# Fitting a minibinder to a NIPSNAP family protein

This site on an actinomycete NIPSNAP family protein poses a mixed chemical problem: acidic loops, which are costly to strip of water, lie beside aromatic and proline-rich surfaces. All structures and outcomes here were predicted by a computational model of the interface, and none was measured.

Target sequence: MIVELRRYTLRPGRRDELIDLFDREFVDSQEQVGMSVLGRFRDLDRPDMFVWLRGFPDMALRGRALREFYSGPVWKEHGPAANATMLDSDDVLLLRAVVPPPAWPAATLTATIWYRDRPFDAAFTAWFTAQDSGALAVLTTEYAENNFPPLPVREGEHAFVWFTAATPRLTPPDHFEIVKTEQLRLSR

Starting binder: DEERERALDEFLDRLEFRARRYIERARDHGLSPSVLNRELRRLLAELIMFYLYYRNGAYENFPYQF

In silico complex, binder last:
Amino acid sequence: MIVELRRYTLRPGRRDELIDLFDREFVDSQEQVGMSVLGRFRDLDRPDMFVWLRGFPDMALRGRALREFYSGPVWKEHGPAANATMLDSDDVLLLRAVVPPPAWPAATLTATIWYRDRPFDAAFTAWFTAQDSGALAVLTTEYAENNFPPLPVREGEHAFVWFTAATPRLTPPDHFEIVKTEQLRLSR
Amino acid sequence: DEERERALDEFLDRLEFRARRYIERARDHGLSPSVLNRELRRLLAELIMFYLYYRNGAYENFPYQF
């Protein structure tokens, strides 16, 4: 499973406008072409940030579904209104699921993003899987080339993303060399 | 023209915000020169494309994506 973690910055005061439009026009229409809307969230610490997850069975279906949606009638009609709300829609991590996103069991989630200067390897994944992390989902960088260039993705980075309902209590050993941690407190 | 100036300001706000975030990301992660070059060229291409729409009075038709 391929998963995009998408973090949009809206113009001040326009986040709910985008969310209302997204809920009305872009959820069902994206799912009709084979994409999955796996989660939609407000960032609790950044009032102008909307965070959402878009899923695909594989990279081939990602390319086809994106081409179909963005050349389709829903995007043609409603895309300009969505774009008018935005400052930045290009903060996108292209990921693969180690543990696929579930039906979310809580109204509030924490997403933890660990970064390295080199790929997260099997040793790291084995270490993480052995922990009692409370992880509801686990995603890591997909290294396939972006097959829909009109929508950029972040390149040259190595990320490990995991979601919890509770405050995470896990710190990797120093030898894994985590160079940055981000935490997103998210409300459904 | 007030509408025209607003359209330019809105485009430049978007471009500046993304460029600033990209610079911060590159600082934090030590992105390679080839990644930096591609990202900078993408921003420049978008600016050039917007100018063509803007000059022709077609700025409301600029094909933003998300």

The 66-residue binder, the first template, met the target with two helices and a C-terminal loop. Each candidate was compared with the template and replaced it only if it came out ahead.

## p.Arg14Glu, p.Arg21Ile and p.Arg25His

Combining p.Arg14Glu, p.Arg21Ile and p.Arg25His in helix 1 gave a large predicted loss. Binder Arg14 had hydrogen-bonded to the backbone of target Asn83, while Arg21 and Arg25 formed salt bridges with target Asp88 and Glu157. The candidate could not be placed reliably, perhaps because it had shed so much positive charge opposite acidic loops.

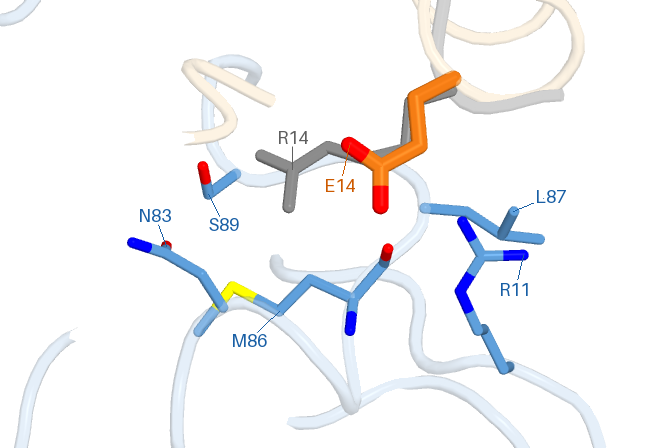
p.Arg14Glu overlaid on the template's pose, with the old side chain gray, the new one orange, and target residues including Asn83, Met86 and Leu87 blue. Here and below, any dashes link polar atoms that lie close in one sampled model; the text goes by what most predictions agree on, which may be fewer bonds.

## p.Arg25Phe, p.Glu39Arg and p.Gln65Met

The candidate carrying p.Arg25Phe, p.Glu39Arg and p.Gln65Met came out behind in the prediction. Phe25 still touched target Glu157, but the salt bridge now came from Arg39 in helix 2. In the tail, Met65 traded a backbone hydrogen bond to target Ser89 for contact with Tyr70, Phe148, Pro150 and Leu151. No single mutation could be blamed.

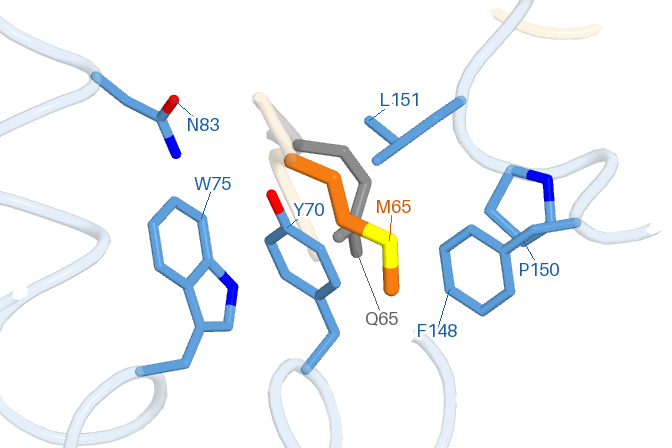
p.Gln65Met beside target Tyr70, Phe148, Pro150 and Leu151.

## p.Arg14Lys, p.Arg18Met and p.His29Tyr

Predicted affinity was far lower with p.Arg14Lys, p.Arg18Met and p.His29Tyr, all in helix 1. No dependable binding mode emerged. Lysine conserved the charge at 14, but methionine could not reproduce Arg18's salt bridge to target Asp90, and the bulkier tyrosine may have disrupted His29's hydrogen bond to target Glu157.

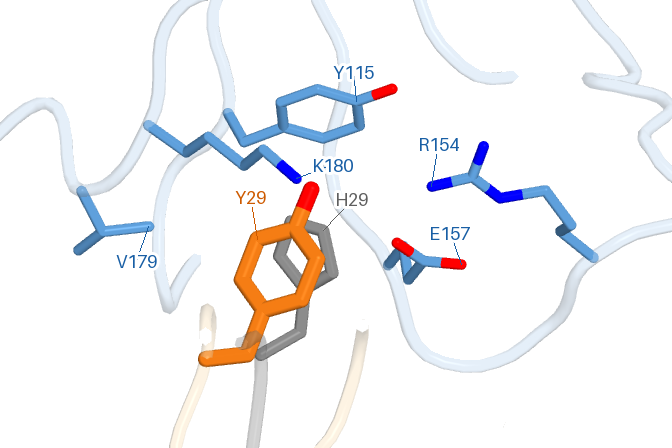
p.His29Tyr with target Tyr115, Glu157 and Lys180.

## p.Glu10Gln, p.Arg38Lys and p.Arg42Tyr

Together, p.Glu10Gln, p.Arg38Lys and p.Arg42Tyr produced a predicted gain and were carried into the new template. Gln10 kept helix 1's backbone hydrogen bond to target Arg11, and Lys38 preserved helix 2's salt bridge to target Glu155. Tyr42 lay against target Pro152, as arginine had, and added a hydrogen bond to the Pro150 backbone. Elsewhere, binder Tyr22 gained a hydrogen bond to target Asp90.

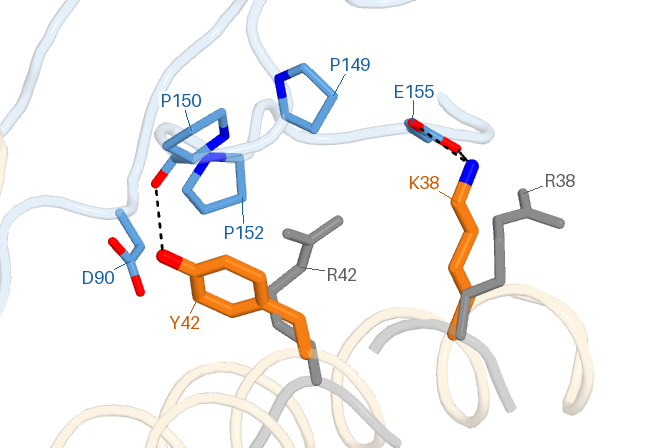
p.Arg42Tyr and p.Arg38Lys near target Pro150, Pro152 and Glu155.

## p.Arg14Ile, p.Gln65Ser and p.Phe66Tyr

The calculation strongly disfavored the combination of p.Arg14Ile, p.Gln65Ser and p.Phe66Tyr. In the template, Arg14 hydrogen-bonded to target Asn83 and Ser89, Gln65 rested on target Tyr70, Phe148 and Leu151, and Phe66 nestled among target Tyr8, Trp75 and Met86. Lost hydrogen bonds, a shorter side chain or a buried hydroxyl might each have cost something, but the pose was too uncertain to tell.

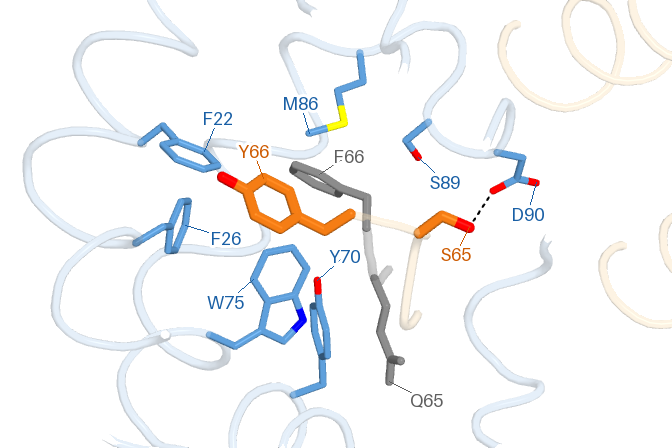
p.Phe66Tyr and p.Gln65Ser with target Tyr70, Trp75 and Met86.

## p.Tyr64Arg, p.Gln65Leu and p.Phe66Pro

Rebuilding the tail with p.Tyr64Arg, p.Gln65Leu and p.Phe66Pro was expected to reduce affinity sharply. Arg64 lacked tyrosine's packing against target Asn83, and binder Arg21 lost a salt bridge to target Asp91. Yet Leu65 and Pro66 both found hydrophobic partners, including target Tyr70 and Trp75, so the contacts did not readily explain so large a drop.

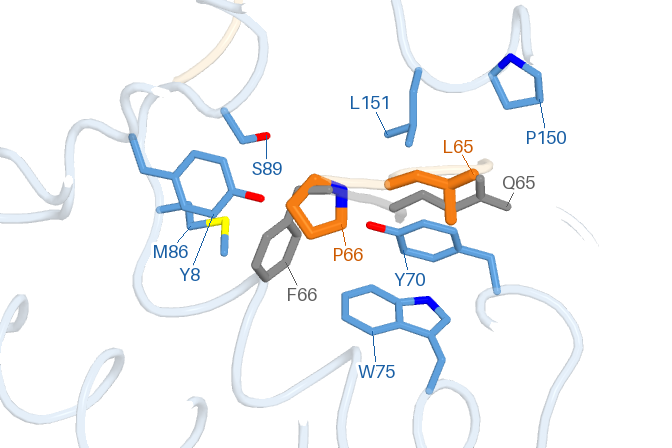
p.Phe66Pro and p.Gln65Leu among target Tyr8, Tyr70, Trp75 and Leu151.

## p.Arg21His and p.Arg25Ile

With p.Arg21His and p.Arg25Ile, the candidate fell far behind in the prediction. Its position on the target was unresolved. The template's Arg21 had paired with target Asp88 and Asp91, and Arg25 with target Glu157. A short, mostly neutral histidine and a nonpolar isoleucine were probably poor substitutes against those carboxylates.

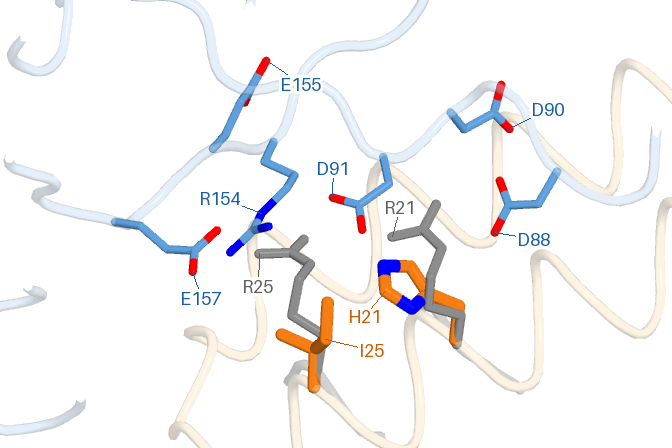
p.Arg21His and p.Arg25Ile overlaid on the template's pose, with target Asp88, Asp91 and Glu157.

## p.Tyr42Arg

Reverting one helix 2 position, p.Tyr42Arg, lowered predicted affinity. Arginine still met target Pro152 but did not make the hydrogen bond to the Pro150 backbone, and binder Tyr22 lost its packing against target Asp90. This isolated change suggested that Tyr42 had contributed to the earlier gain, at least in this background.

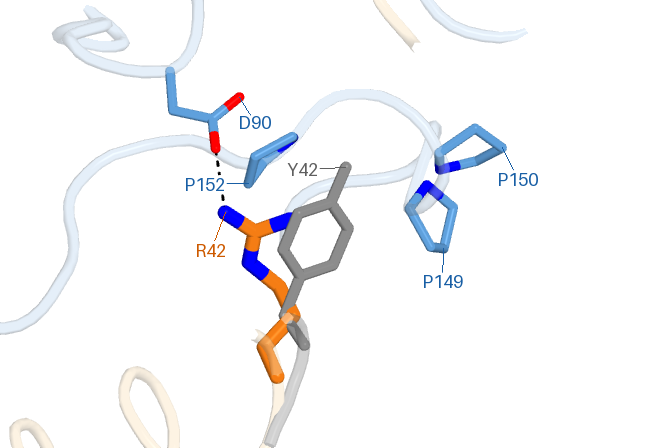
p.Tyr42Arg beside target Pro149, Pro150 and Pro152.

## p.Tyr22Asn and p.Val35His

A large predicted loss followed p.Tyr22Asn and p.Val35His. In helix 2, His35 leaned on target Glu155 and Gly156, which valine had only grazed. In helix 1, Asn22 found no lasting partner where tyrosine had reached target Asp90, and binder Arg18 and Arg21 lost packing against target Asp88. That helix may have become less well seated.

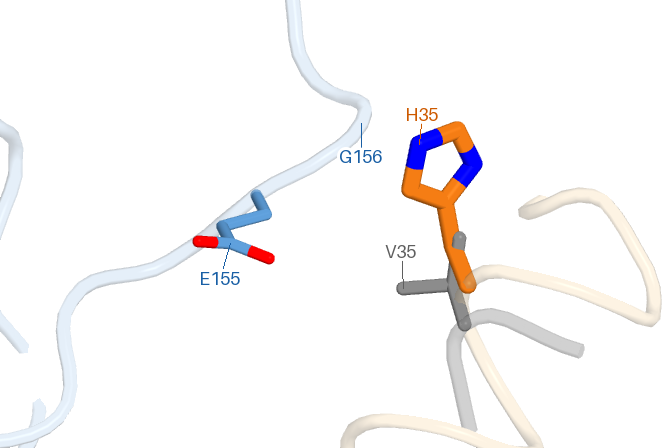
p.Val35His next to target Glu155 and Gly156.

## p.Asp28Pro and p.His29Phe

The pair p.Asp28Pro and p.His29Phe was heavily disfavored by the calculation. Asp28 had made little contact, but proline lacks a backbone NH and could have distorted the end of helix 1. Phe29 touched target Val179 and Lys180, though its ring could not supply histidine's hydrogen bond to target Glu157.

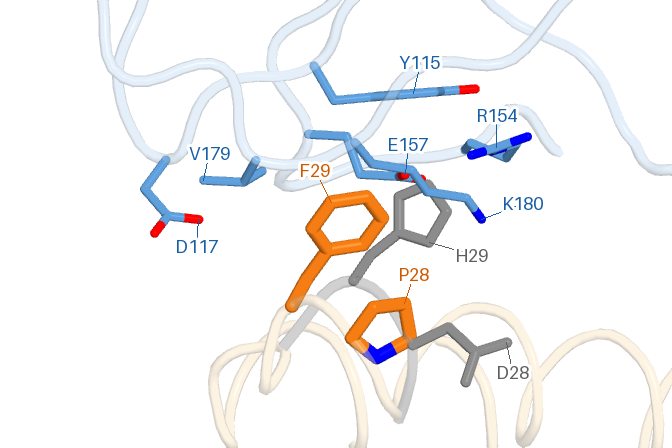
p.His29Phe and p.Asp28Pro with target Tyr115, Glu157, Val179 and Lys180.

## p.Arg14Lys, p.Tyr64Arg and p.Gln65Asp

Predicted affinity was much lower for p.Arg14Lys, p.Tyr64Arg and p.Gln65Asp. Lys14 lacked arginine's hydrogen bond to target Ser89. Arg64 formed a salt bridge with target Asp90, while binder Tyr22 lost its hold there. Asp65 hydrogen-bonded to target Trp75 but put a charge against Tyr70 and Leu151, plausibly at a desolvation cost.

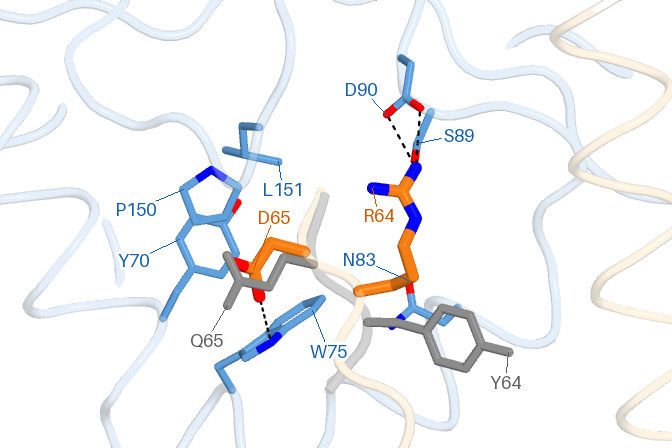
p.Gln65Asp and p.Tyr64Arg near target Tyr70, Trp75, Asp90 and Leu151.

## p.Arg14Ser and p.Phe66Ser

The candidate with p.Arg14Ser and p.Phe66Ser came out ahead in the prediction and became the template. Ser14 stayed against target Leu87 and hydrogen-bonded to its backbone. Ser66 gave up most of phenylalanine's packing, but its backbone hydrogen-bonded to target Arg6, Tyr8 and Tyr70, and its hydroxyl to target Asn83. A small terminal residue may have let the chain end reach these polar groups, although neither mutation was tested alone. Binder Tyr22 lost contact with target Asp90, so that interaction appeared dispensable.

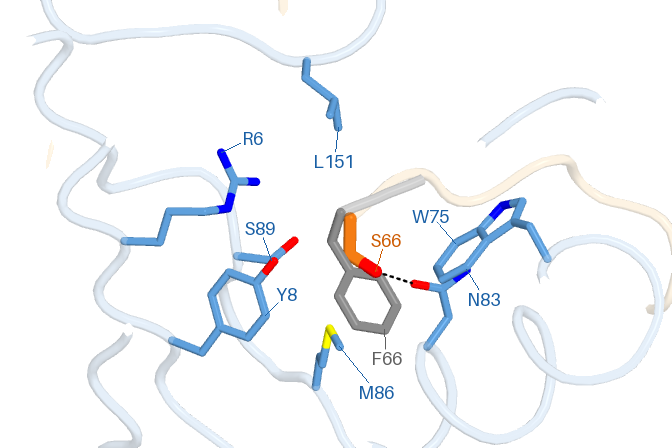
p.Phe66Ser with target Arg6, Tyr8, Asn83 and Met86.

## p.Gln10Trp and p.Leu31Glu

Introducing p.Gln10Trp and p.Leu31Glu was expected to reduce affinity. Trp10 kept the contacts with target Arg11 and also reached Ala84. In the loop between the helices, Leu31 had rested against target Glu157, whereas Glu31 had no stable partner. Repulsion between the carboxylates was a plausible cause, though the tryptophan could not be excluded.

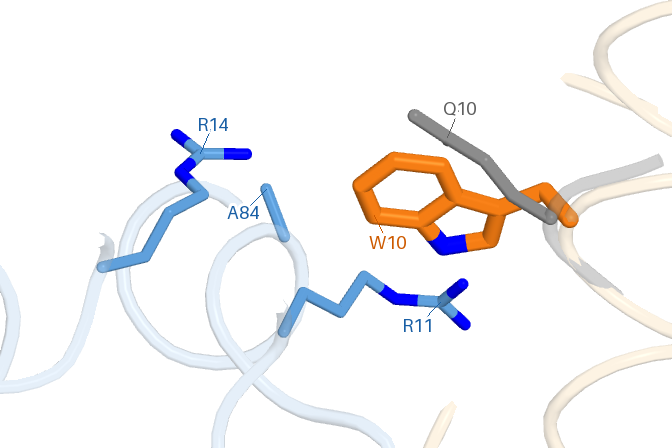
p.Gln10Trp beside the target's Arg11, Arg14 and Ala84.

## p.Tyr42Arg in the Ser14/Ser66 template

This time p.Tyr42Arg left predicted affinity essentially unchanged, and the template kept tyrosine. Here Tyr42 had simply lain on target Pro152; arginine did likewise and hydrogen-bonded to the backbones of Pro149 and Pro150. Tyrosine's earlier advantage apparently depended on the rest of the binder.

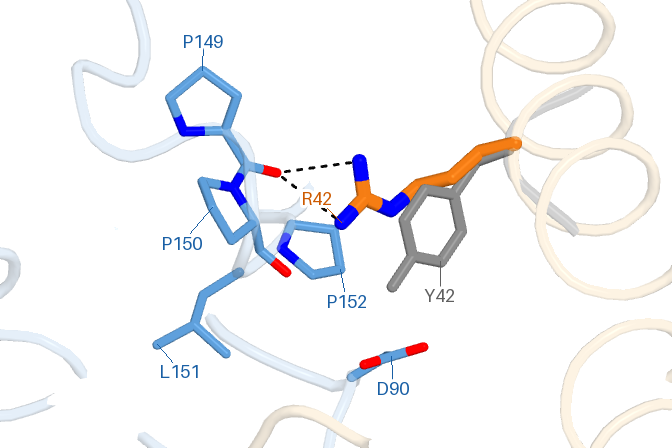
p.Tyr42Arg alongside target Pro149, Pro150, Leu151 and Pro152.

## p.Gln65Leu

On its own, p.Gln65Leu was favored by the calculation and entered the template. Glutamine had touched only target Leu151, whereas leucine also engaged Tyr70, Trp75, Phe148 and Pro150, probably burying that nonpolar patch more fully. Binder Tyr42 also regained its hydrogen bond to target Pro150. The earlier loss involving Leu65 therefore likely reflected its companion mutations or its background.

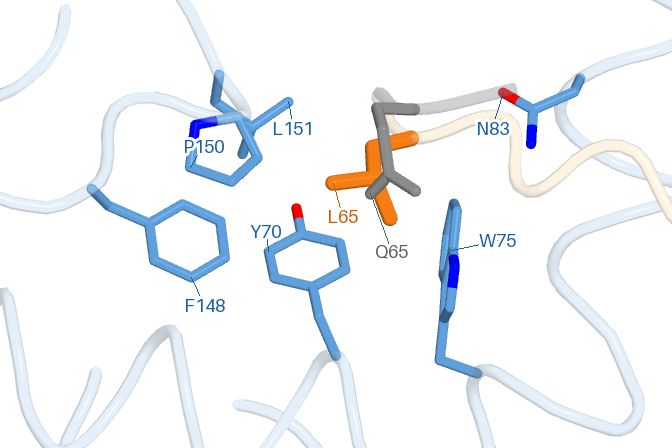
p.Gln65Leu among target Tyr70, Trp75, Phe148, Pro150 and Leu151.

## p.Tyr42Phe

With p.Tyr42Phe the prediction was about level, so the template stood. Phenylalanine retained contact with target Pro152 but lost the hydrogen bond to the Pro150 backbone, suggesting that the hydroxyl added little here.

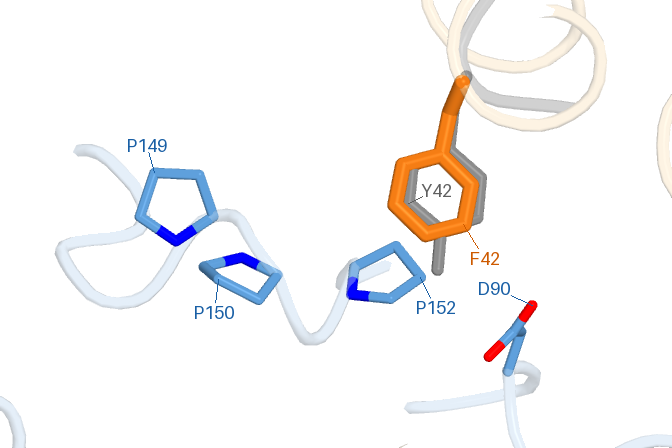
p.Tyr42Phe near target Pro149, Pro150 and Pro152.

## The resulting design

The best design was the p.Gln65Leu candidate, which also carried p.Glu10Gln, p.Arg14Ser, p.Arg38Lys, p.Arg42Tyr and p.Phe66Ser. Its interface was modelled with confidence, and its predicted affinity was far higher than the starting binder's.

Final sequence: DEERERALDQFLDSLEFRARRYIERARDHGLSPSVLNKELRYLLAELIMFYLYYRNGAYENFPYLS

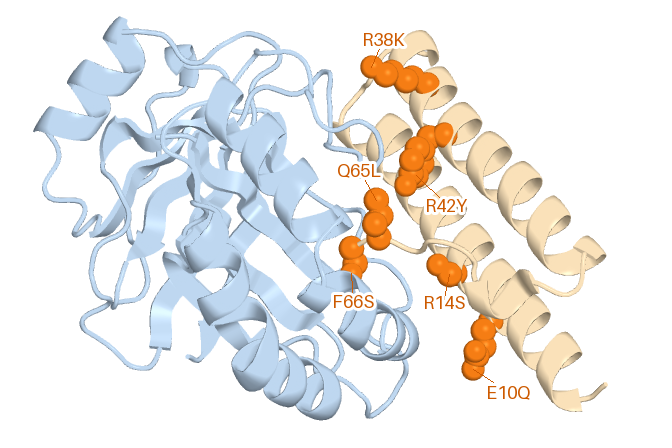
The final complex, with the target pale blue, the binder pale orange and side chains differing from the start as orange spheres.

## What this target wants from a binder

The predictions favored positive charge opposite the acidic loops: binder Arg18 against target Asp90, Arg21 against Asp88 and Asp91, Arg25 against Glu157, and lysine or arginine at 38 against Glu155. Binder His29 added a hydrogen bond to target Glu157. Every candidate replacing residue 18, 21, 25 or 29 fell behind, although each carried several mutations.

In the binder's tail, the calculation preferred leucine at 65 for the aromatic patch, the clearest single gain, and favored serine at 66 when paired with serine at 14. Tyr64 stayed against target Asn83. Position 42 covered target Pro152, with arginine and phenylalanine each matching tyrosine in later templates. Binder Phe17 lay on target Thr9, Leu87 and Asp88 but was never varied.

With the caution that grouped mutations demand, the predictions argued against removing the arginines that face carboxylates, placing acids at binder positions 31 or 65, shortening Tyr22, exchanging Tyr64 for arginine, or putting proline into the end of helix 1.